# Reshaping an antibody's interface with a DUF1318 protein

The target is a DUF1318 domain-containing protein from Pseudomonadota: MGLTKDGFIAIKDANAVPLAQRGALTSLVKDENADRANLYKEIAQANGHPEWQAEIQSTFAGRWIDKAQAGWWVQGAGGWVKK

The starting binder is an antibody Fv: VH: EVQLVESGGGLVQPGGSLRLSCAASGFTLRLYEMNWVRQAPGKGLEWVGEIMANPRFYTTHYAESVKGRFTISRDDSKNSLYLQMNSLKTEDTAVYYCARYDQPPYSSGGLYIAIGPWGQGTTVTVSS VL: DIVMTQTPLSLSVTPGQPASISCKSSQSLLGSAGRIRLNWVLQKPGQSPQRLIYEVSNRASGVPDRFSGSGSGTDFTLKISRVEAEDVGVYYCMQDLYLTTFGQGTKLEIK

Predicted structure:
């Protein structure tokens, strides 16, 4: 699993996941990313500033990456790095 | 007004368990990262752990001194944060605070992330 | 763990005089979004902690402008230009880059 620099998650290496579990993992990643997008939108709206959504997303992207657990991949400026 | 009220503290024997609650009001808990911080008598502040605002995968992190014994959870529908403390030791004796990661605005648009506000604390005493 | 080291651990100041507290981190506090994750927290006697300064230099709401924060890299400073009686308490620097850690605290007293 990996954390993208734009505030979402991705499957870094699908081949490391057993074939029987890849569909379920893809669905979990899709649902988590939809909920993250909604989170950034909701925070902007709660502050009365819907136009802040992109900056809020960028801020949380940084926090997710900085706080990533050991063994997760994170997307840096130069590509993927394992924590 | 934003308020955080801790409860569930008390006297417990070593090896025992205790569950602390933090009731949030005046804001929607789901949108915020949350912390537990403790302070032993006469000592400084010690971070216990945090729970992130991830929608489905509530990412948690713990201080090494409590990892494996303490579990942070949240129930966003009840606007409440919890700290389950197991295998308690005398060194766990402290006042326990919950704290929000506040989101102060900045002039160019967007938000900072900053610890606070804090609750009033609940006292846990681990003694035989 | 990122170790946060405060100096001095105790400070006795005549009212109206300046105070300065140093905080050094064992590594850079620069986050991947380009923000420095250094904060200052004040605990007044008998009270819960309160936010004082966030992201090096930003004063929390209600904090007087006699408080200022500065620093970069691993070296950070909190300054009080003129200490007042209400400023007594314990000042903590802290980082929340990864696993949050606090400095030991600096107890400020009026002499």
């Amino acid at each position: 699993m990996g954390l993208t620099k734009d505030g979402f998650i991705a499957i870094k290496d699908a081949n490391a996941v057993p074939l029987a579990q890849r569909g379920a993992l893809t669905s979990l990643v899709k649902d988590e990313n939809a909920d993250r997008a909604n989170l950034y939108k909701e925070i902007a709206q709660a502050n009365g500033h819907p136009e802040w959504q992109a900056e809020i997303q960028s801020t949380f992207a940084g926090r997710w990456i900085d706080k990533a657990q050991a063994g997760w991949w994170v997307q840096g400026a130069g590509g993927w790095v394992k924590k | 007004e934003v308020q955080l009220v801790e409860s569930g503290g008390g006297l417990v024997q070593p090896g025992g368990s205790l569950r602390l609650s933090c009731a949030a009001s005046g804001f929607t808990l789901r949108l915020y990262e949350m912390n537990w911080v403790r302070q032993a008598p006469g000592k400084g502040l010690e971070w216990v752990g945090e729970i992130m605002a991830n929608p489905r995968f509530y990412t948690t992190h713990y201080a090494e001194s409590v990892k494996g014994r303490f579990t942070i959870s949240r129930d966003d529908s009840k606007n409440s944060l919890y700290l389950q403390m197991n295998s308690l030791k005398t060194e766990d004796t402290a006042v326990y605070y919950c704290a929000r990661y506040d989101q102060p605005p900045y002039s160019s648009g967007g938000l900072y992330i900053a610890i606070g506000p804090w609750g009033q604390g609940t006292t846990v005493t681990v003694s035989s | 763990d990122i170790v946060m080291t405060q100096t001095p651990l105790s400070l006795s100041v005549t009212p109206g005089q300046p105070a300065s507290i140093s905080c050094k981190s064992s590594q850079s506090l620069l986050g991947s979004a380009g923000r420095i994750r250094l904060n200052w927290v004040l605990q007044k006697p008998g009270q819960s902690p309160q936010r004082l300064i966030y992201e090096v230099s930003n004063r929390a709401s209600g904090v007087p402008d006699r408080f200022s924060g500065s620093g970069s890299g691993t070296d950070f400073t909190l300054k009080i230009s003129r200490v007042e009686a209400e400023d007594v308490g314990v000042y903590y620097c802290m980082q929340d880059l990864y696993l949050t850690t606090f400095g030991q605290g600096t107890k400020l007293e009026i002499k």

The site is largely helical. On the target, acidic Asp31, Glu32 and Asp35 face heavy-chain CDR2, while Trp52, Ile56 and Phe60 meet heavy-chain CDR3. Target Arg63 and Lys67 pair with heavy-chain glutamates, and light-chain loops gather around target Asp66 and Lys67.

All structures and changes in binding here are computed rather than measured. Numbering is sequential along each chain and follows no antibody scheme.

## Mutant 1

When heavy-chain M52L/Y106L and light-chain S32Q are introduced into the starting design, predicted binding improves. Gln32 gives up two of serine's hydrogen bonds but lies against target Gly62, Ile65 and Asp66. Leu52 keeps methionine's contact with target Lys67, while Leu106 lets go of target Glu55. The broader glutamine packing may outweigh the losses, though no replacement is tested alone. This becomes the baseline.

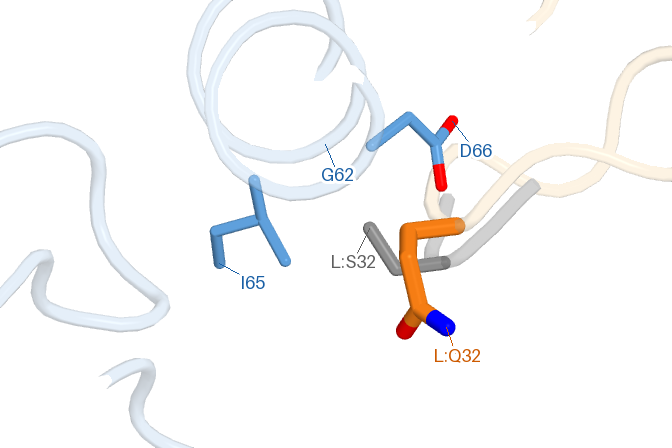
Light-chain S32Q beside target Gly62, Ile65 and Asp66, with the old side chain gray, the new one orange and target residues blue. Here and below, any dashes link polar atoms that lie close in one sampled model; the description keeps to bonds found in a majority of the models.

## Mutant 2

Once heavy-chain P55W/G110I/I113Y is made, the modelled interaction is severely undermined. Pro55 rests against target Glu32, Asp35 and Arg36, whereas tryptophan only grazes that helix, suggesting a poor fit. Ile110 adds a backbone hydrogen bond to target Glu55, and Tyr113 retains target Phe60 and Arg63, but the baseline stays.

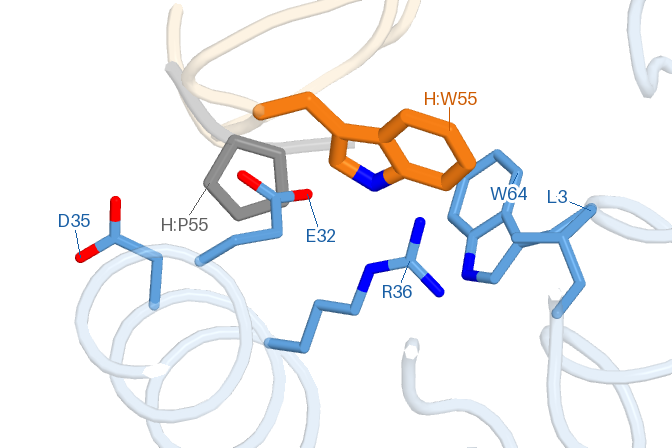
Heavy-chain P55W near target Glu32, Asp35 and Arg36.

## Mutant 3

The predicted affinity conferred by heavy-chain L52I/P105D trails far behind the baseline's. Ile52 shifts from target Lys67 to Trp64, and Asp105 loses proline's packing against target Trp52. Trading a nonpolar ring for a carboxylate beside an aromatic surface is a plausible cost.

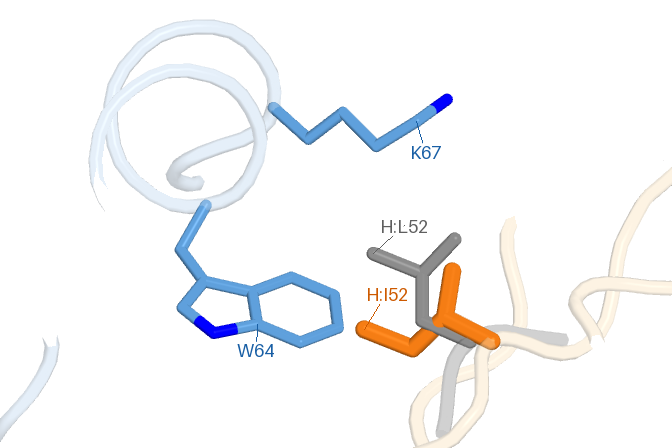
Heavy-chain L52I with target Trp64 and Lys67.

## Mutant 4

Swap in heavy-chain F57I/I113L and light-chain A33R, and the antibody is expected to bind much like the baseline. Ile57 keeps target Leu28 and adds Glu32; Leu113 keeps target Phe60 and Arg63 and adds Thr59. Arg33 hydrogen-bonds to the target backbone at Lys5 and Ser58. Contacts lost elsewhere, with target Trp52, Arg63 and Trp64, may cancel these gains. The replacements are not kept.

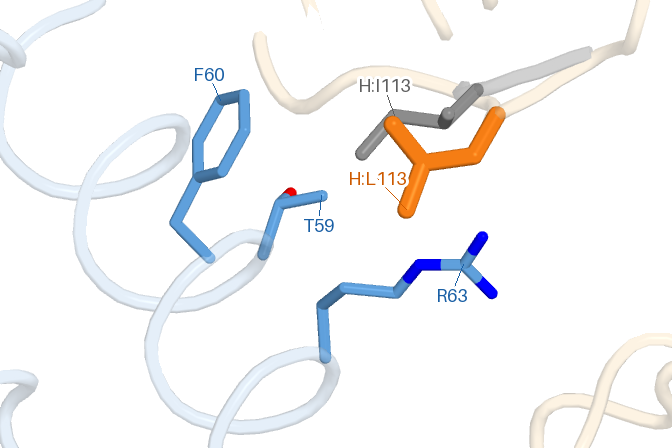
Heavy-chain I113L with target Thr59, Phe60 and Arg63.

## Mutant 5

Here's what heavy-chain L52M/Y101L and light-chain G31S do to this binder: they lower predicted affinity. Met52 touches target Trp64 as well as Lys67, while positions 101 and 31 stay at the fringe. Heavy-chain Glu33 loses a hydrogen bond to target Trp64, but so it does in mutant 4, leaving the decline unexplained.

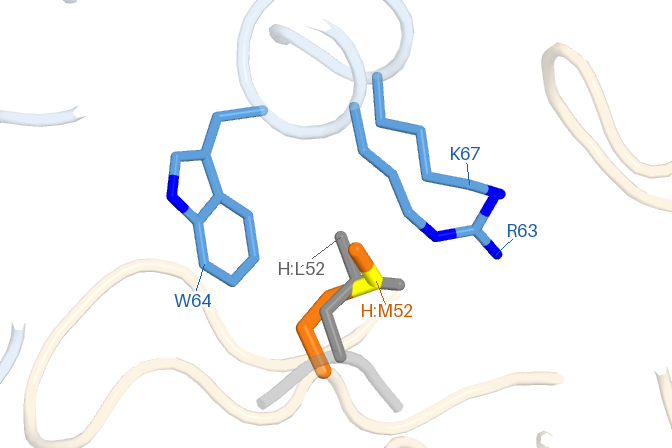
Heavy-chain L52M with target Arg63, Trp64 and Lys67.

## Mutant 6

When heavy-chain P55T and light-chain L97E/Y98D enter the baseline, computed binding declines sharply. Thr55 only skims the helix that proline sits against. Glu97 puts a negative charge beside target Asp66, where leucine offers packing, and Asp98 loses tyrosine's hold on target Lys67. Repulsion and lost packing probably both contribute.

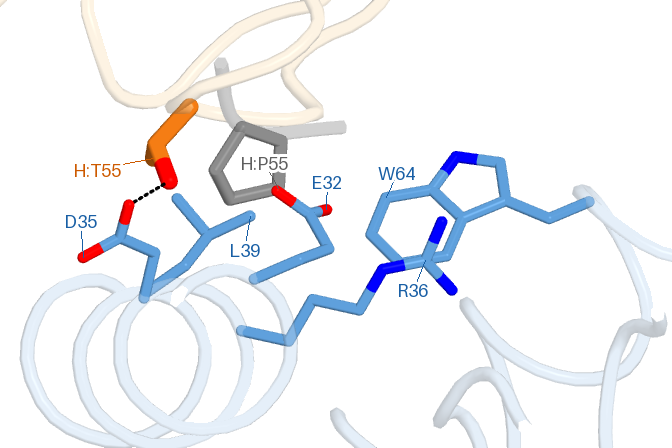
Heavy-chain P55T near target Glu32, Asp35, Arg36 and Leu39.

## Mutant 7

Once heavy-chain N54Q/F57I is made, the predicted interaction stays about as strong as the baseline's. Gln54 meets target Trp64 as asparagine does, while Ile57 loses target Leu28. Elsewhere, heavy-chain Gln103 picks up target Asn47, Ile56 and Phe60, perhaps compensating. The baseline is unchanged.

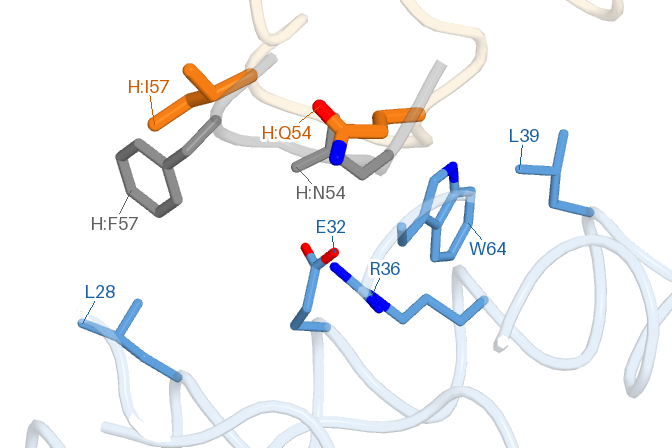
Heavy-chain N54Q/F57I with target Leu28, Glu32 and Trp64.

## Mutant 8

The modelled affinity conferred by heavy-chain N54T/P105R exceeds that of the baseline. Thr54 keeps target Trp64 and adds packing against Arg36. Arg105 exchanges proline's contact with target Trp52 for a hydrogen bond to target His49. A compact, branched threonine may fit well between its two neighbours, and arginine has the length to reach a loop; either could explain the gain. Heavy-chain Glu33 also gains a salt bridge to target Lys67. This is the new baseline.

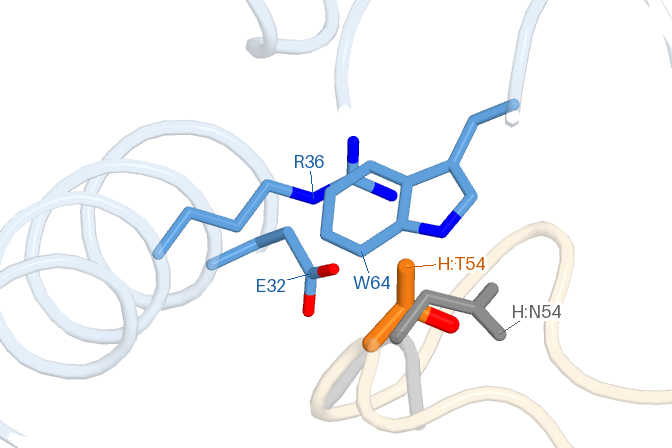
Heavy-chain N54T with target Glu32, Arg36 and Trp64.

## Mutant 9

Swap in heavy-chain R30W/P55D and the antibody ends up a much weaker predicted binder. Trp30 gains packing against target Glu42, but Asp55 disengages, and heavy-chain Arg56 loses its salt bridge to target Glu32. Aspartate is probably a poor match for this acidic patch.

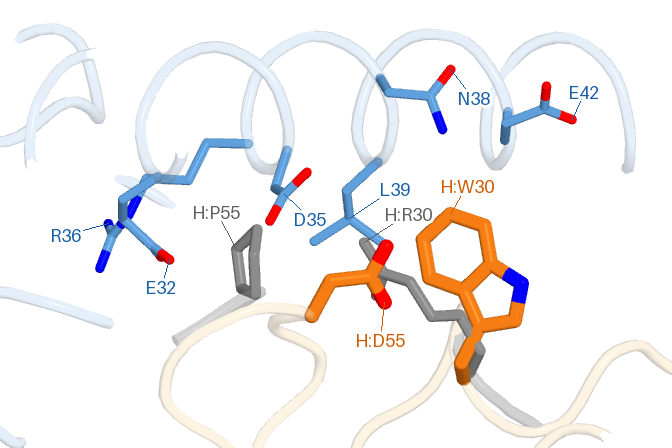
Heavy-chain R30W/P55D with target Glu32, Asp35, Arg36 and Glu42.

## Mutant 10

Here's what heavy-chain I113L and light-chain Q32S/A33R do: they reduce computed affinity. Leu113 keeps isoleucine's partners, and Arg33 again reaches target Lys5 and Ser58. Ser32 hydrogen-bonds to target Asp66 but lacks glutamine's packing across Gly62, Ile65 and Asp66. Since the other two replacements appear in the neutral mutant 4, suspicion falls on Q32S, although the backgrounds differ.

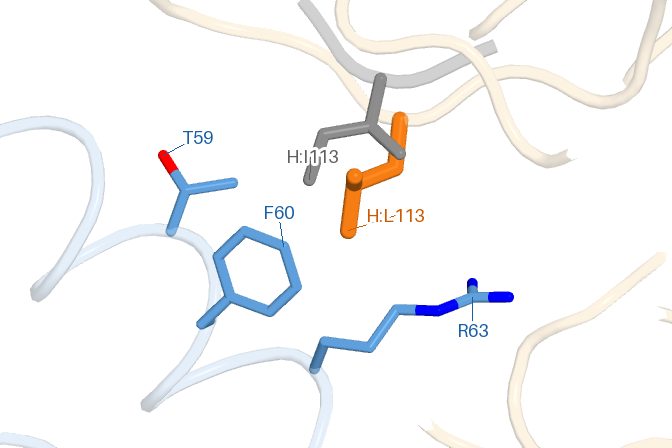
Heavy-chain I113L beside target Thr59, Phe60 and Arg63.

## Mutant 11

When heavy-chain L31F/Y58S is introduced, predicted binding declines. Phe31 keeps target Glu42 and adds Leu39. The baseline's Tyr58, however, lies against target Leu3, Ile9 and Trp72 and hydrogen-bonds to the backbone of target Met1. Serine loses all of this, presumably because it is too short.

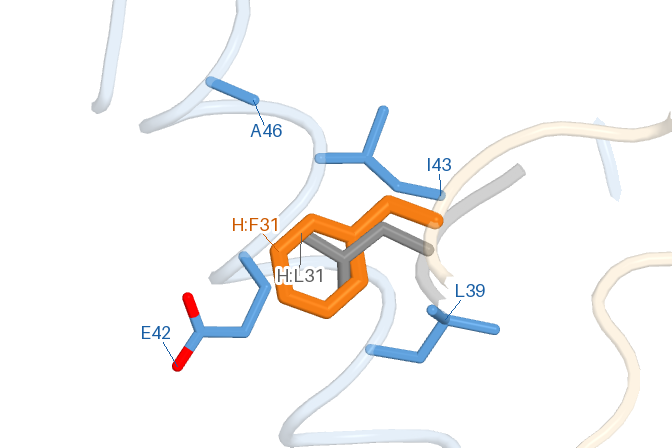
Heavy-chain L31F with target Leu39, Glu42 and Ile43.

## Mutant 12

Once heavy-chain P55S/Y58F/Y101W is made, the modelled interaction is greatly weakened. Ser55 loses proline's helix contacts. Phe58, lacking a hydroxyl, drops the bond to target Met1 and settles against target Gln69 and Trp72. Trp101, like tyrosine, hardly reaches target Arg63, so the first two replacements are the likelier causes.

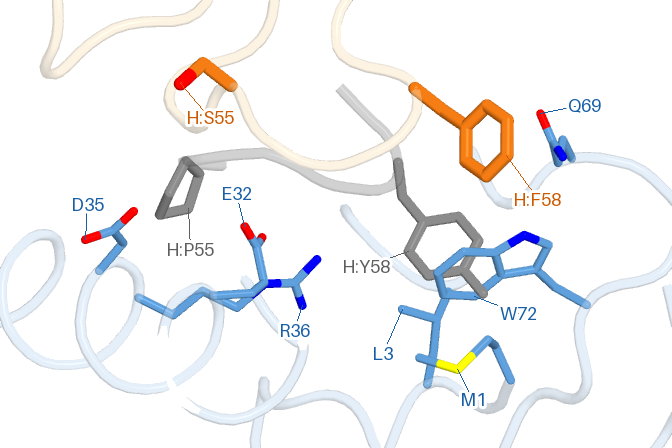
Heavy-chain P55S/Y58F with target Met1, Glu32, Asp35, Gln69 and Trp72.

## Mutant 13

The affinity expected from light-chain G31M/Y98V falls far short of the baseline's. Met31 remains peripheral, while Val98 loses tyrosine's packing against target Lys67 and Gln69. Heavy-chain Glu33 also loses its salt bridge to that lysine. Together with mutant 6, this suggests that position 98 needs the reach of a large ring.

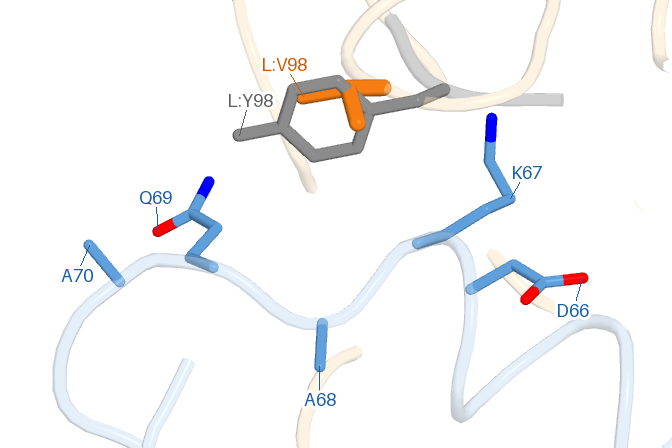
Light-chain Y98V with target Asp66, Lys67 and Gln69.

## Mutant 14

Swap in heavy-chain E33Y/A53I/L106H and the antibody is predicted to bind more weakly. Tyr33 and Ile53 both gain packing against target Phe60 and Trp64, and position 106 still has no stable partner. Glu33's salt bridges to target Arg63 and Lys67 disappear, suggesting that extra packing cannot replace charge pairing here.

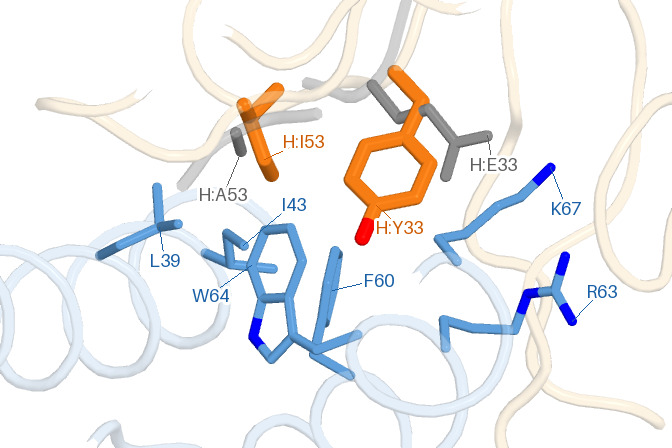
Heavy-chain E33Y/A53I with target Phe60, Arg63, Trp64 and Lys67.

## Mutant 15

Here's what heavy-chain L52E/R56N does: it lowers modelled affinity substantially. Glu52 trades packing against target Lys67 for a salt bridge, but Asn56 forfeits arginine's salt bridges to target Glu32 and Asp35. A short, neutral amide probably cannot anchor this patch, and Glu52 may crowd the binder's other acids around the lysine.

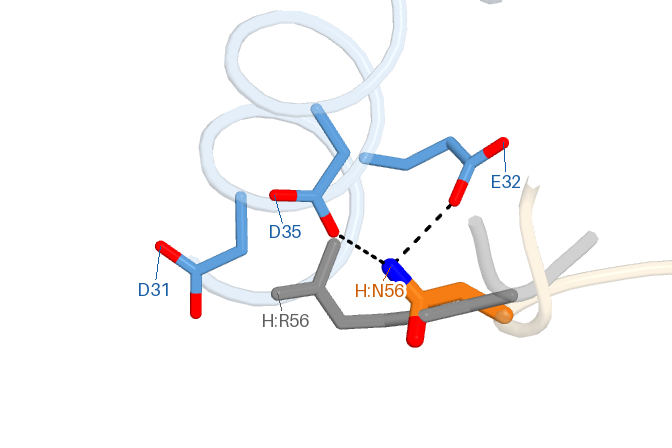
Heavy-chain R56N with target Asp31, Glu32 and Asp35.

## The final design and what the target wants

Mutant 8 is the best design overall, with predicted binding far better than the start. It carries heavy-chain M52L/N54T/P105R/Y106L and light-chain S32Q.

Its sequence is: VH: EVQLVESGGGLVQPGGSLRLSCAASGFTLRLYEMNWVRQAPGKGLEWVGEILATPRFYTTHYAESVKGRFTISRDDSKNSLYLQMNSLKTEDTAVYYCARYDQPRLSSGGLYIAIGPWGQGTTVTVSS VL: DIVMTQTPLSLSVTPGQPASISCKSSQSLLGQAGRIRLNWVLQKPGQSPQRLIYEVSNRASGVPDRFSGSGSGTDFTLKISRVEAEDVGVYYCMQDLYLTTFGQGTKLEIK

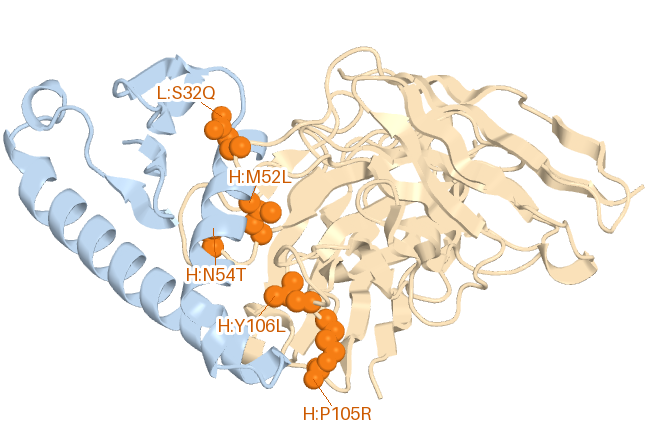
The final complex, with the target pale blue, the binder pale orange and side chains that differ from the start as orange spheres.

The predictions favor complementary charge in two places: heavy-chain Arg56 against target Glu32 and Asp35, and heavy-chain Glu33 and Glu50 at the target's Arg63/Lys67 patch.

Around these, they favor close packing. Heavy-chain Pro55 sits against the acidic helix, and every mutant replacing it fares far worse, though always alongside other replacements. Tyrosine suits heavy-chain position 58, on the target's hydrophobic strand residues, and light-chain position 98, beside target Lys67. The retained replacements, favored as groups, supply a nonpolar leucine at heavy-chain 52, a compact threonine at 54, a long hydrogen-bond donor at 105 and a glutamine's reach at light-chain 32.

The predictions argue against shrinking those tyrosines, removing the charge pairs, or placing acids beside target Asp35, Asp66 or Trp52. New contacts elsewhere are no assurance of better predicted binding when the central ones are lost.